# Design review: a minibinder for a Bacteroidota cytochrome c

A leucine in a glycine-rich loop was the most distinctive residue of this site on cytochrome c from Bacteroidota. With a second leucine, an isoleucine and a nearby methionine, it offered a 65-residue minibinder a hydrophobic surface bordered by charged side chains. All structures and binding outcomes here were computed, not measured.

Target sequence: MTRNTCIFLLTSLFMMAGVAESCKETPYTQGKILYENFCENCHMRDGSGLEGLIPPLAGADFLKHNPEKIPCIIRKGLNEPIVVNGQTYDQEMSAVPNLSDFEITNVINYINSAWGNDYGYVKLEDVRRALEACPLYE

Starting binder: NELERNKQNAINYLLVKFEKAKKEGKPLFPSDEAFYKFLEKYSKKYLFTKEEQDEIIKAYKESIQ

Folding the sequences together gives this model.
């Protein structure tokens, strides 16, 4: 068997895996739907926010470095200033109503992987643990 | 279609915030220059019509009276 034959087989297997992924919804499909329904109206479809008013979620150092804070911000809102990519954002964010712990987990994992983000995977149990600490953000 | 929804969301957010700024006496922007630079950027991004721009400008001006 020549080296070119092995390369063809590996390429074919990779193409089959790629096709399978295209034919199935990703595990973050519910998270994307939740984002569109509850988050996009402020943070925009591309996660860019509005500079100086609504912090970005795309390419956002705050989300990357503070994953433990995100569930409470979603559940309870945000009433204190934060710094995102060197810029202060001090406009309040309202709580996102009626999202379960599971739904919060799904939308975070969508955000963490959308628009070129690579903030990591968040487990449901980690989200629940963070939500037990929420009174600190009121 | 989704671009249009984002445009409407941005306009609605600004109008609400300018009304709040007027009520609280705390300007949303530090200067006219900052506001018009912001308006130019987002008018290009979301393709605000002249009418939409005029509505935003009116709300801004009322918020700093």
């Amino acid at each position: 068997m020549t080296r070119n034959t092995c390369i063809f087989l590996l390429t074919s297997l990779f193409m089959m895996a790629g096709v399978a992924e295209s034919c199935k919804e990703t595990p973050y499909t519910q998270g994307k739907i939740l984002y569109e329904n509850f988050c996009e109206n402020c943070h925009m479809r591309d996660g860019s926010g509005l500079e100086g008013l609504i912090p970005p979620l795309a390419g956002a150092d705050f989300l990357k470095h503070n994953p433990e804070k995100i569930p409470c911000i979603i559940r309870k809102g945000l009433n204190e200033p934060i710094v995102v990519n060197g810029q202060t954002y001090d406009q309040e964010m309202s709580a996102v109503p009626n999202l379960s712990d599971f739904e919060i987990t799904n939308v975070i994992n969508y955000i963490n992987s959308a628009w070129g983000n690579d903030y990591g995977y968040v487990k449901l149990e980690d989200v629940r643990r963070a939500l037990e600490a929420c009174p600190l953000y009121e | 279609n989704e671009l249009e929804r984002n445009k409407q969301n941005a306009i609605n957010y600004l109008l609400v915030k300018f009304e709040k700024a007027k009520k609280e006496g705390k300007p949303l922007f530090p200067s006219d220059e900052a506001f018009y630079k912001f308006l130019e950027k987002y008018s290009k991004k979301y393709l605000f019509t002249k009418e939409e721009q005029d509505e935003i400008i009116k709300a801004y001006k009322e918020s700093i009276q």

That leucine, target Leu50, met Ala10 and Tyr13 of the binder's first helix and Phe38 and Tyr42 of its second. Leu28, in the binder's connecting loop, rested on target Leu53. Every change below was made in the binder, starting from the best design so far.

## The first helix and its neighbours

Compared with the starting binder, the p.Asn6Phe design ranked far lower for predicted binding. Binder Asn6, early in the first helix, had lain against target Met44 and hydrogen-bonded to the backbone of target Arg45. The variant could not be placed reliably. Phenylalanine is bulkier and cannot make that bond, and either difference could have mattered. Asn6 stayed.

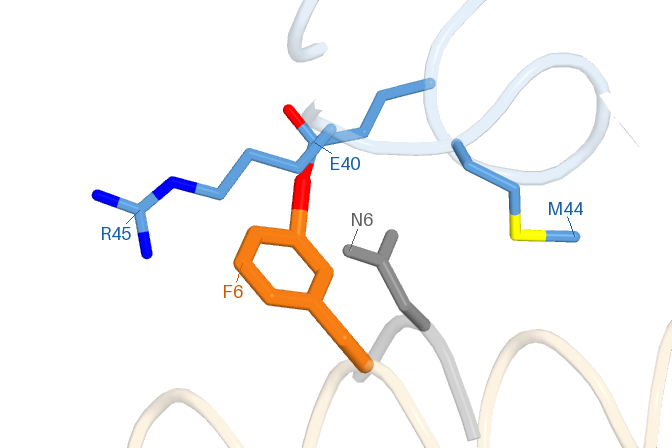
The p.Asn6Phe change, with the old side chain in gray, the new one in orange, and target Glu40, Met44 and Arg45 in blue. These views use one predicted model apiece and draw its polar contacts as dashes; a bond that most other predictions lack is treated as absent in the text.

The p.Leu14Met change compromised predicted affinity and was dropped. Leu14, in the binder's first helix, had only grazed target Leu53, and the methionine version had no dependable binding geometry. So faint a contact did not explain the loss.

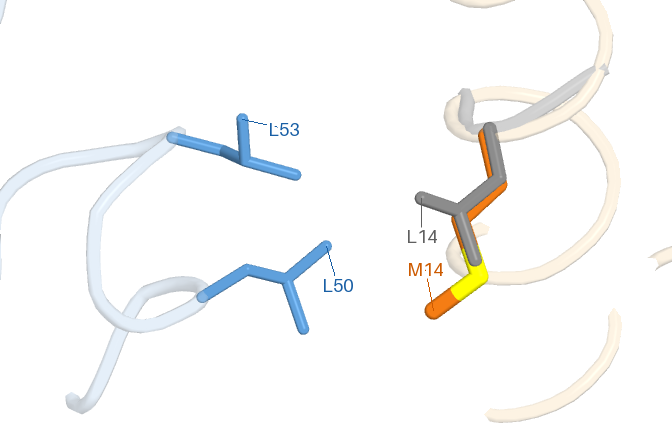
The p.Leu14Met variant laid onto the earlier design's pose, with target Leu50 and Leu53.

Predicted affinity for p.Tyr13His + p.Lys41Tyr went down sharply. Binder Tyr13 had spanned target Leu50, Leu53 and Ile54, while Lys41 in the second helix had formed a salt bridge with target Glu51. No trustworthy complex emerged. A smaller, more polar ring probably suited the hydrophobic patch less well, and tyrosine could not replace the lysine's charge, but the two effects were not separated.

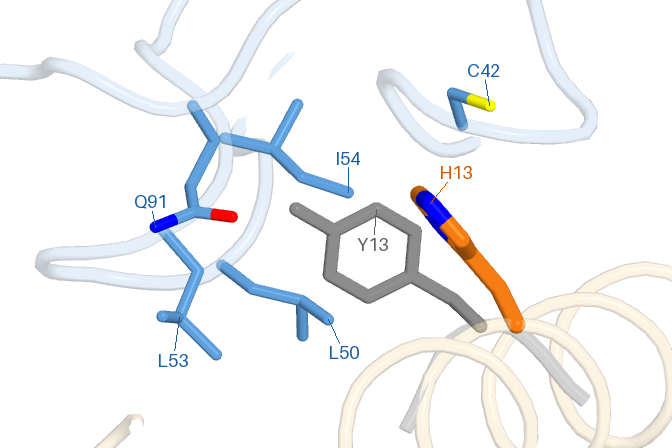
The p.Tyr13His change laid onto the earlier design's pose, with target Cys42, Leu50, Leu53, Ile54 and Gln91.

For p.Ala10Thr + p.Tyr42Asn, binding was expected to fall steeply. Both original binder residues had touched target Leu50, and Tyr42 had also hydrogen-bonded to the backbone of target Glu51. The new arrangement was uncertain. Branched threonine may have crowded the alanine's space, or asparagine may have been too short to do the tyrosine's work.

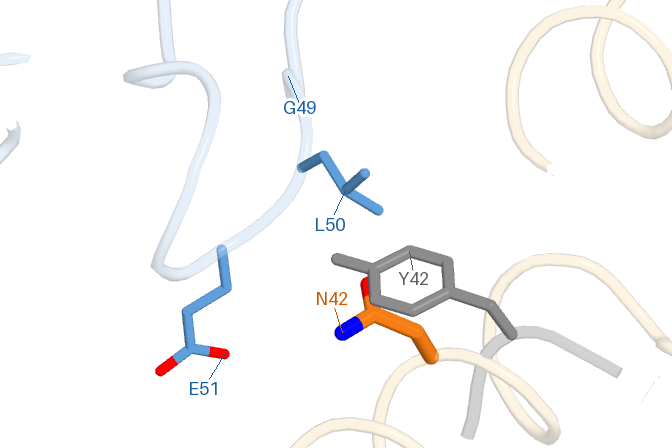
The p.Tyr42Asn change beside target Gly49, Leu50 and Glu51.

With p.Arg5Ile + p.Asn6Gln, modelled association was disfavored relative to the starting binder, which remained the best design so far. Arg5, in the binder's first helix, had made a salt bridge with target Glu40, something isoleucine cannot do. Glutamine kept the amide of Asn6, but its extra carbon may have spoiled the bond to the backbone of target Arg45. No reliable structure resulted, and neither change could be singled out.

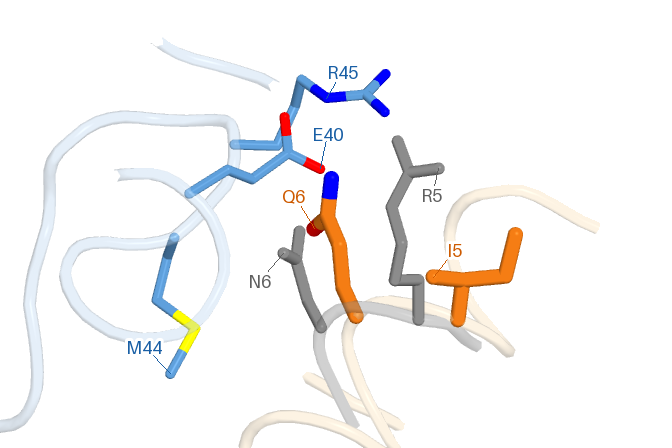
The p.Arg5Ile + p.Asn6Gln changes with target Glu40, Met44 and Arg45.

## The target's helix and the binder's aromatic side chains

Benchmarked against the starting binder, p.Asn9Tyr + p.Leu39Phe ranked far higher for predicted binding. Asn9, in the binder's first helix, had contacted only target Asn41. Tyrosine kept that contact, extended across target Glu40 and Met44, and hydrogen-bonded to Glu40. A broad ring with a polar tip seemed well matched to this partly hydrophobic, partly acidic surface.

Binder position 39, in the second helix, had no lasting contact with the target as either leucine or phenylalanine. Tyr9 offered the more visible explanation, but Phe39 might have helped through the binder's own fold, and neither was tried alone. Both were carried forward.

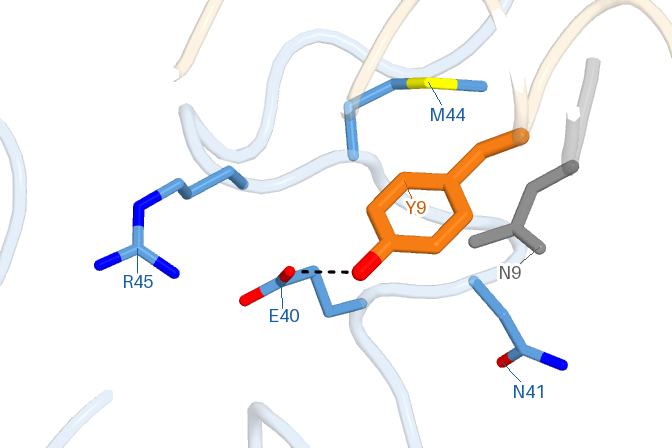
The p.Asn9Tyr change with target Glu40, Asn41, Met44 and Arg45.

The p.Tyr9Ser + p.Tyr42Met changes severely weakened predicted affinity. The variant found no convincing position on the target. Serine retained a hydroxyl but probably lacked the reach to cover target Glu40, Asn41 and Met44. Methionine could in principle still meet target Leu50, though it had no hydroxyl to offer the Glu51 backbone. Both binder tyrosines stayed.

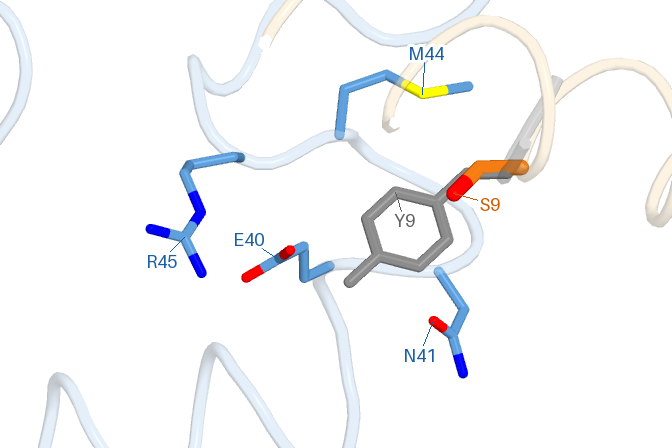
The p.Tyr9Ser change with target Glu40, Asn41, Met44 and Arg45.

Computed affinity for p.Tyr13Asn + p.Phe38Trp dropped far below that of the best design so far. Binder Tyr13 and Phe38 had converged on target Leu50 and Leu53 from different helices, with Tyr13 also reaching Ile54. The altered complex was poorly defined. Asparagine may have left the patch uncovered, while the larger tryptophan may have crowded it.

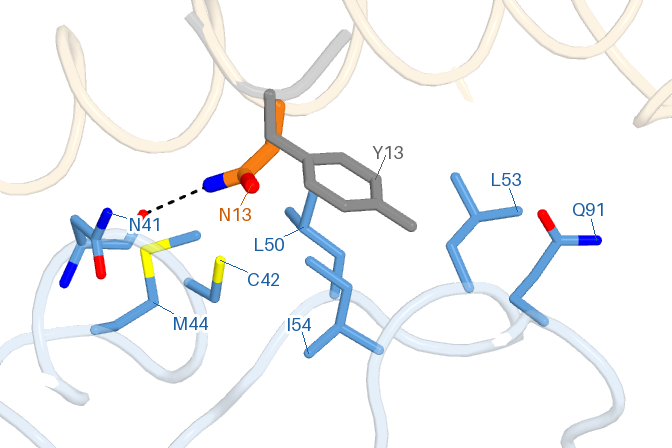
The p.Tyr13Asn change among target Asn41, Cys42, Met44, Leu50, Leu53, Ile54 and Gln91.

For p.Tyr46Phe, the model expected binding to fall. Tyr46, in the binder's second helix, had only brushed target Met44 and Ser48, whereas phenylalanine settled against Met44. Elsewhere, binder Phe29 gained contact with target Leu53 and binder Lys45 formed a salt bridge with target Asp46, but binder Tyr9 lost its contact with Met44. The two rings may have competed for the methionine. The added contacts did not produce a better prediction, and Tyr46 was kept.

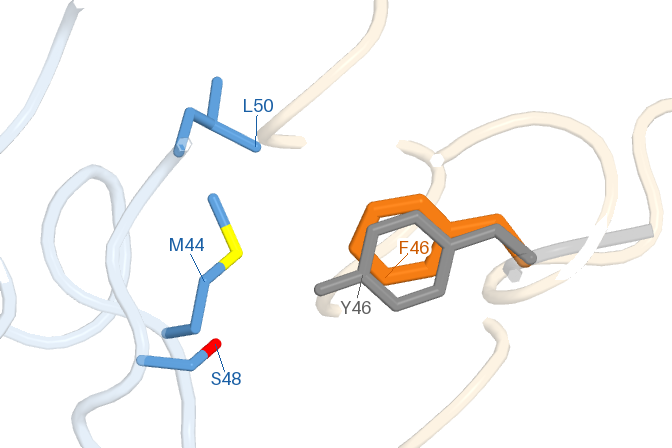
The p.Tyr46Phe change beside target Met44, Ser48 and Leu50.

For the binder carrying p.Tyr13Phe + p.Tyr46Leu, predicted association was strongly disfavored. Its placement was too uncertain to assign new contacts. Phenylalanine preserved the ring that had covered target Leu50, Leu53 and Ile54, losing only the hydroxyl, while leucine removed the ring near target Met44 and Ser48. Replacing binder Tyr46 had already been unfavorable once, so the loss could not be pinned on position 13.

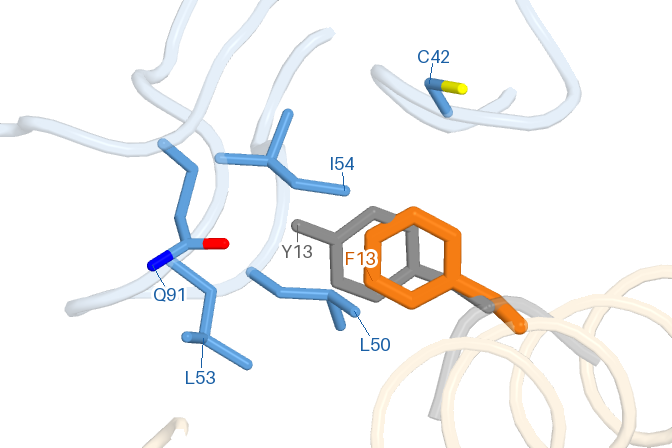
The p.Tyr13Phe change with target Cys42, Leu50, Leu53, Ile54 and Gln91.

## The binder's amino terminus and loop

Set against the best design so far, p.Glu2Gln + p.Leu28Gly ranked much lower for computed binding. Binder Glu2 had leaned on target Arg45 while sitting near the like charge of target Asp46, so neutral glutamine could have removed attraction as well as repulsion. Glycine deleted the side chain that met target Leu53 and may have loosened the binder's loop. No dependable structure was available to distinguish these possibilities.

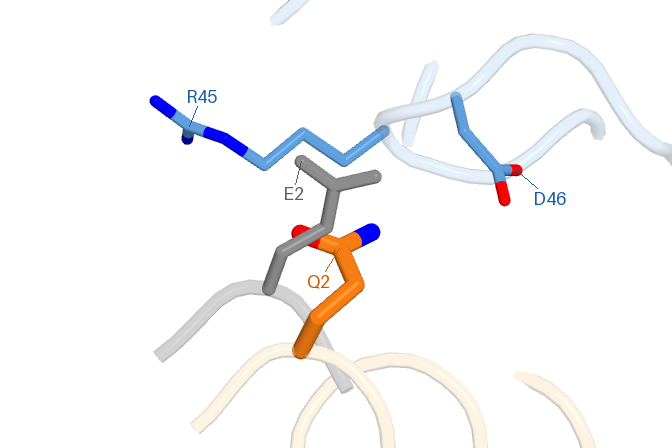
The p.Glu2Gln change beside target Arg45 and Asp46.

The p.Tyr13Phe + p.Leu28Gln changes greatly reduced predicted affinity. Both original binder residues had touched target Leu53, and the variant had no well-defined fit. A polar amide was plausibly a poor partner for that leucine, although the missing hydroxyl at position 13 could also have contributed. Leu28 and Tyr13 remained.

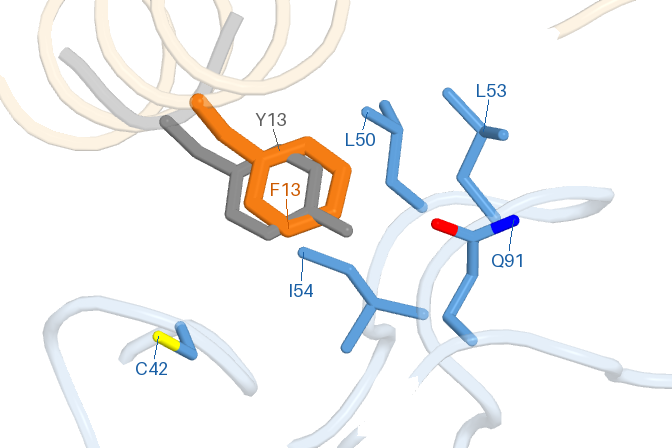
The p.Tyr13Phe change among target Cys42, Leu50, Leu53, Ile54 and Gln91.

## The binding face of the first helix

Predicted affinity for p.Tyr13His alone went down steeply. The binder could no longer be positioned with confidence, and this time the loss belonged to a single change. Histidine is aromatic but smaller and more polar than tyrosine, which suggested that target Leu50, Leu53 and Ile54 were better served by tyrosine's longer reach and broader nonpolar face.

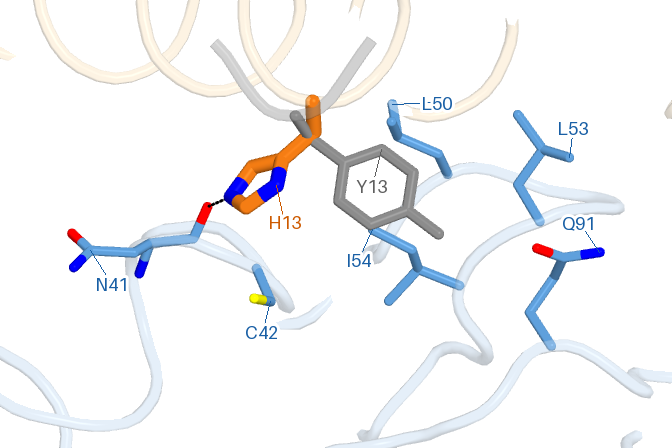
The p.Tyr13His change with target Asn41, Cys42, Leu50, Leu53, Ile54 and Gln91.

For p.Asn6His, binding was expected to fall by a wide margin. In the best design so far, binder Asn6 hydrogen-bonded to target Asp46 as well as to the Arg45 backbone, while still lying against Met44. Histidine can also form hydrogen bonds, yet it gave no credible complex. Together with the phenylalanine and glutamine designs, this suggested that the position depended on asparagine's compact size and the exact placement of its amide.

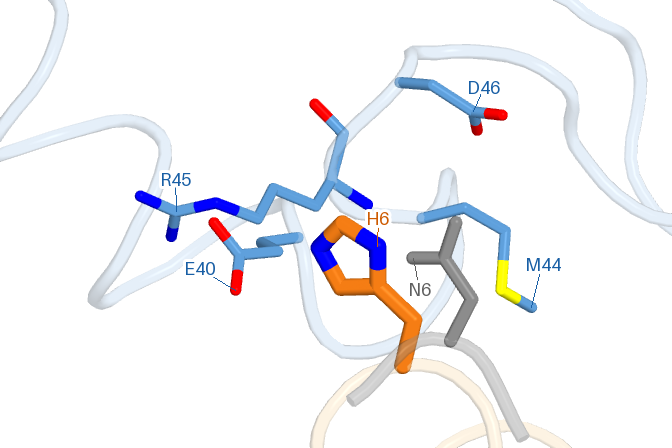
The p.Asn6His variant laid onto the earlier design's pose, with target Glu40, Met44, Arg45 and Asp46.

With p.Asn6Phe + p.Tyr9Asp, modelled association was heavily disfavored. The new contacts could not be established. Phenylalanine removed the amide that had bonded to target Arg45 and Asp46. Aspartate gave up the ring lying across target Glu40, Asn41 and Met44, and might have repelled Glu40. Because p.Asn6Phe had been very costly by itself, the aspartate's share was unknown.

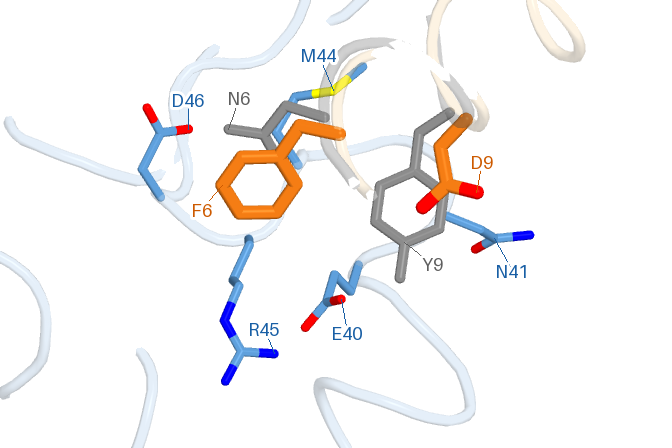
The p.Asn6Phe + p.Tyr9Asp variant laid onto the earlier design's pose, with target Glu40, Asn41, Met44, Arg45 and Asp46.

The p.Asn6His + p.Tyr13Phe design ranked far below the best design so far for predicted binding. It altered both the binder's polar link to target Arg45 and Asp46 and its ring over the target's leucines, leaving no reliable bound arrangement. Histidine at position 6 had caused a large loss alone, so this said little about the Tyr13 hydroxyl. Neither change was kept.

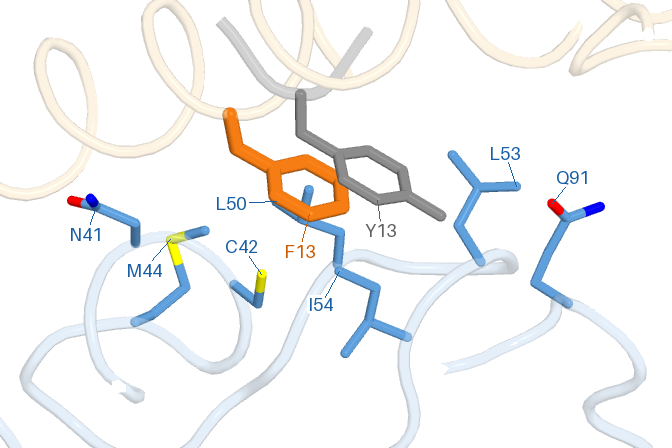
The p.Tyr13Phe change with target Asn41, Cys42, Met44, Leu50, Leu53, Ile54 and Gln91.

## The leucine patch and its polar borders

The p.Phe29Tyr change boosted predicted affinity and was carried forward. Phe29, in the binder's loop, had made only glancing contact with target Leu53, whereas tyrosine rested against it. Other contacts shifted too. Binder Leu14 now met target Leu50, from which binder Ala10 and Phe38 drew back, and Phe38 picked up target Glu51 and Gly52. The salt bridge between binder Lys20 and target Glu92 disappeared. No hydrogen bond to the target appeared for the new hydroxyl, so the gain may have come from a reseating of the binder around the target's loop.

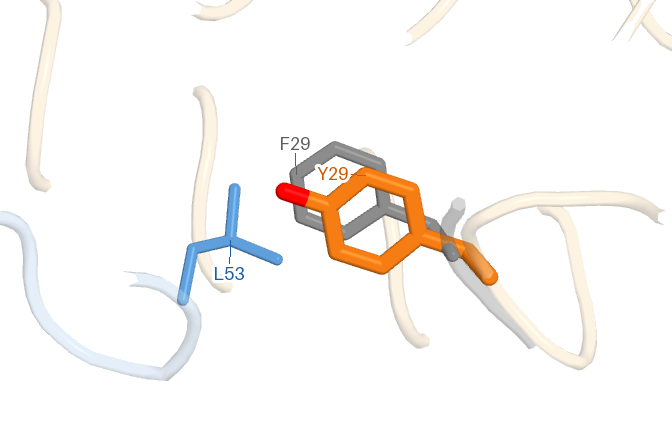
The p.Phe29Tyr change beside target Leu53.

Computed affinity for p.Ala10Tyr + p.Lys17Asn went down sharply from this new best. Binder Ala10 had sat just within reach of target Met44 and Leu50, and Lys17, farther along the first helix, had hydrogen-bonded to target Gln91. The variant's position was unresolved. Tyrosine may have been too large for the gap, and asparagine too short to reach Gln91. Both changes were discarded.

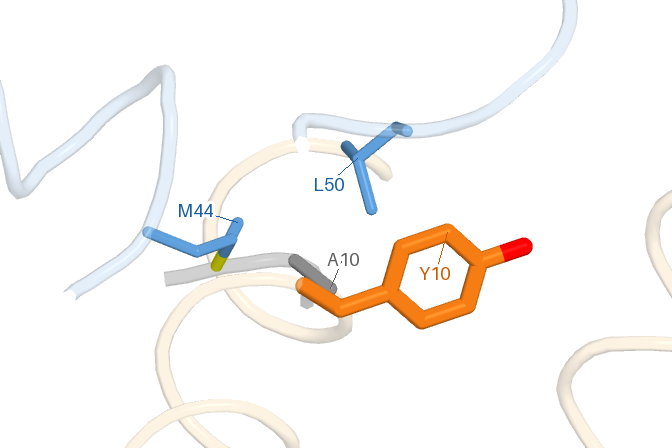
The p.Ala10Tyr change with target Met44 and Leu50.

For p.Arg5Thr, the model expected binding to rise, and the change was kept. Binder Arg5 had formed a salt bridge with target Glu40, but had also lain against target Arg45, bringing positive charges together. Threonine maintained contact with Arg45 without that repulsion, a relief that plausibly outweighed the lost bridge. Isoleucine had also removed the charge in an earlier design, but the accompanying p.Asn6Gln could have masked any benefit.

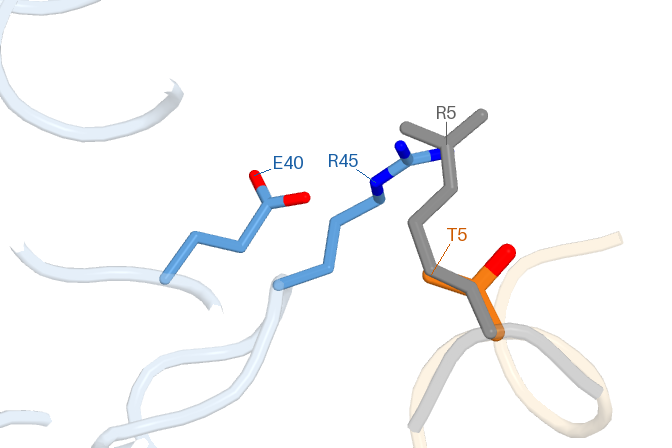
The p.Arg5Thr change with target Glu40 and Arg45.

## The whole interface

The best design overall carried p.Arg5Thr + p.Asn9Tyr + p.Phe29Tyr + p.Leu39Phe. It ranked far above the starting binder for predicted binding, and its interface was modelled with confidence.

Final binder: NELETNKQYAINYLLVKFEKAKKEGKPLYPSDEAFYKFFEKYSKKYLFTKEEQDEIIKAYKESIQ

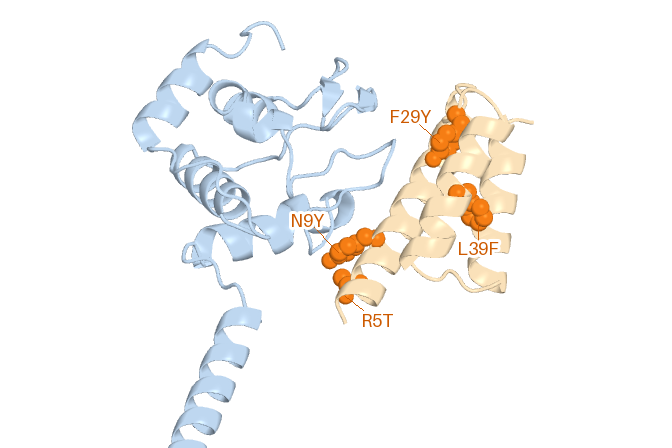
The whole final complex, with the target in pale blue, the binder in pale orange and the side chains that differ from the start as orange spheres.

The predictions favored aromatic and aliphatic cover for the target's leucine-bearing loop. Binder Tyr13 lay over target Cys42, Leu50, Leu53 and Ile54, supported by binder Leu14 and Tyr42 at Leu50, and by binder Leu28 and Tyr29 at Leu53. Target Glu51 received a salt bridge from binder Lys41, a backbone hydrogen bond from Tyr42 and contact from Phe38. Those second-helix residues were changed only in pairs with other positions, so their individual importance remained uncertain.

Along the target's stretch from Glu40 to Asp46, the predictions favored a compact amide at binder position 6, a small neutral side chain at position 5 facing target Arg45, and a ring able to hydrogen-bond at position 9, the last seen only together with Phe39.

They argued most directly against enlarging binder Asn6 or replacing Tyr13 with histidine, and less strongly against methionine at position 14 or phenylalanine at position 46. The paired changes also counselled against adding bulk at binder position 10, removing the hydrophobic side chain at 28, or giving up the tyrosines at 9, 13 and 42.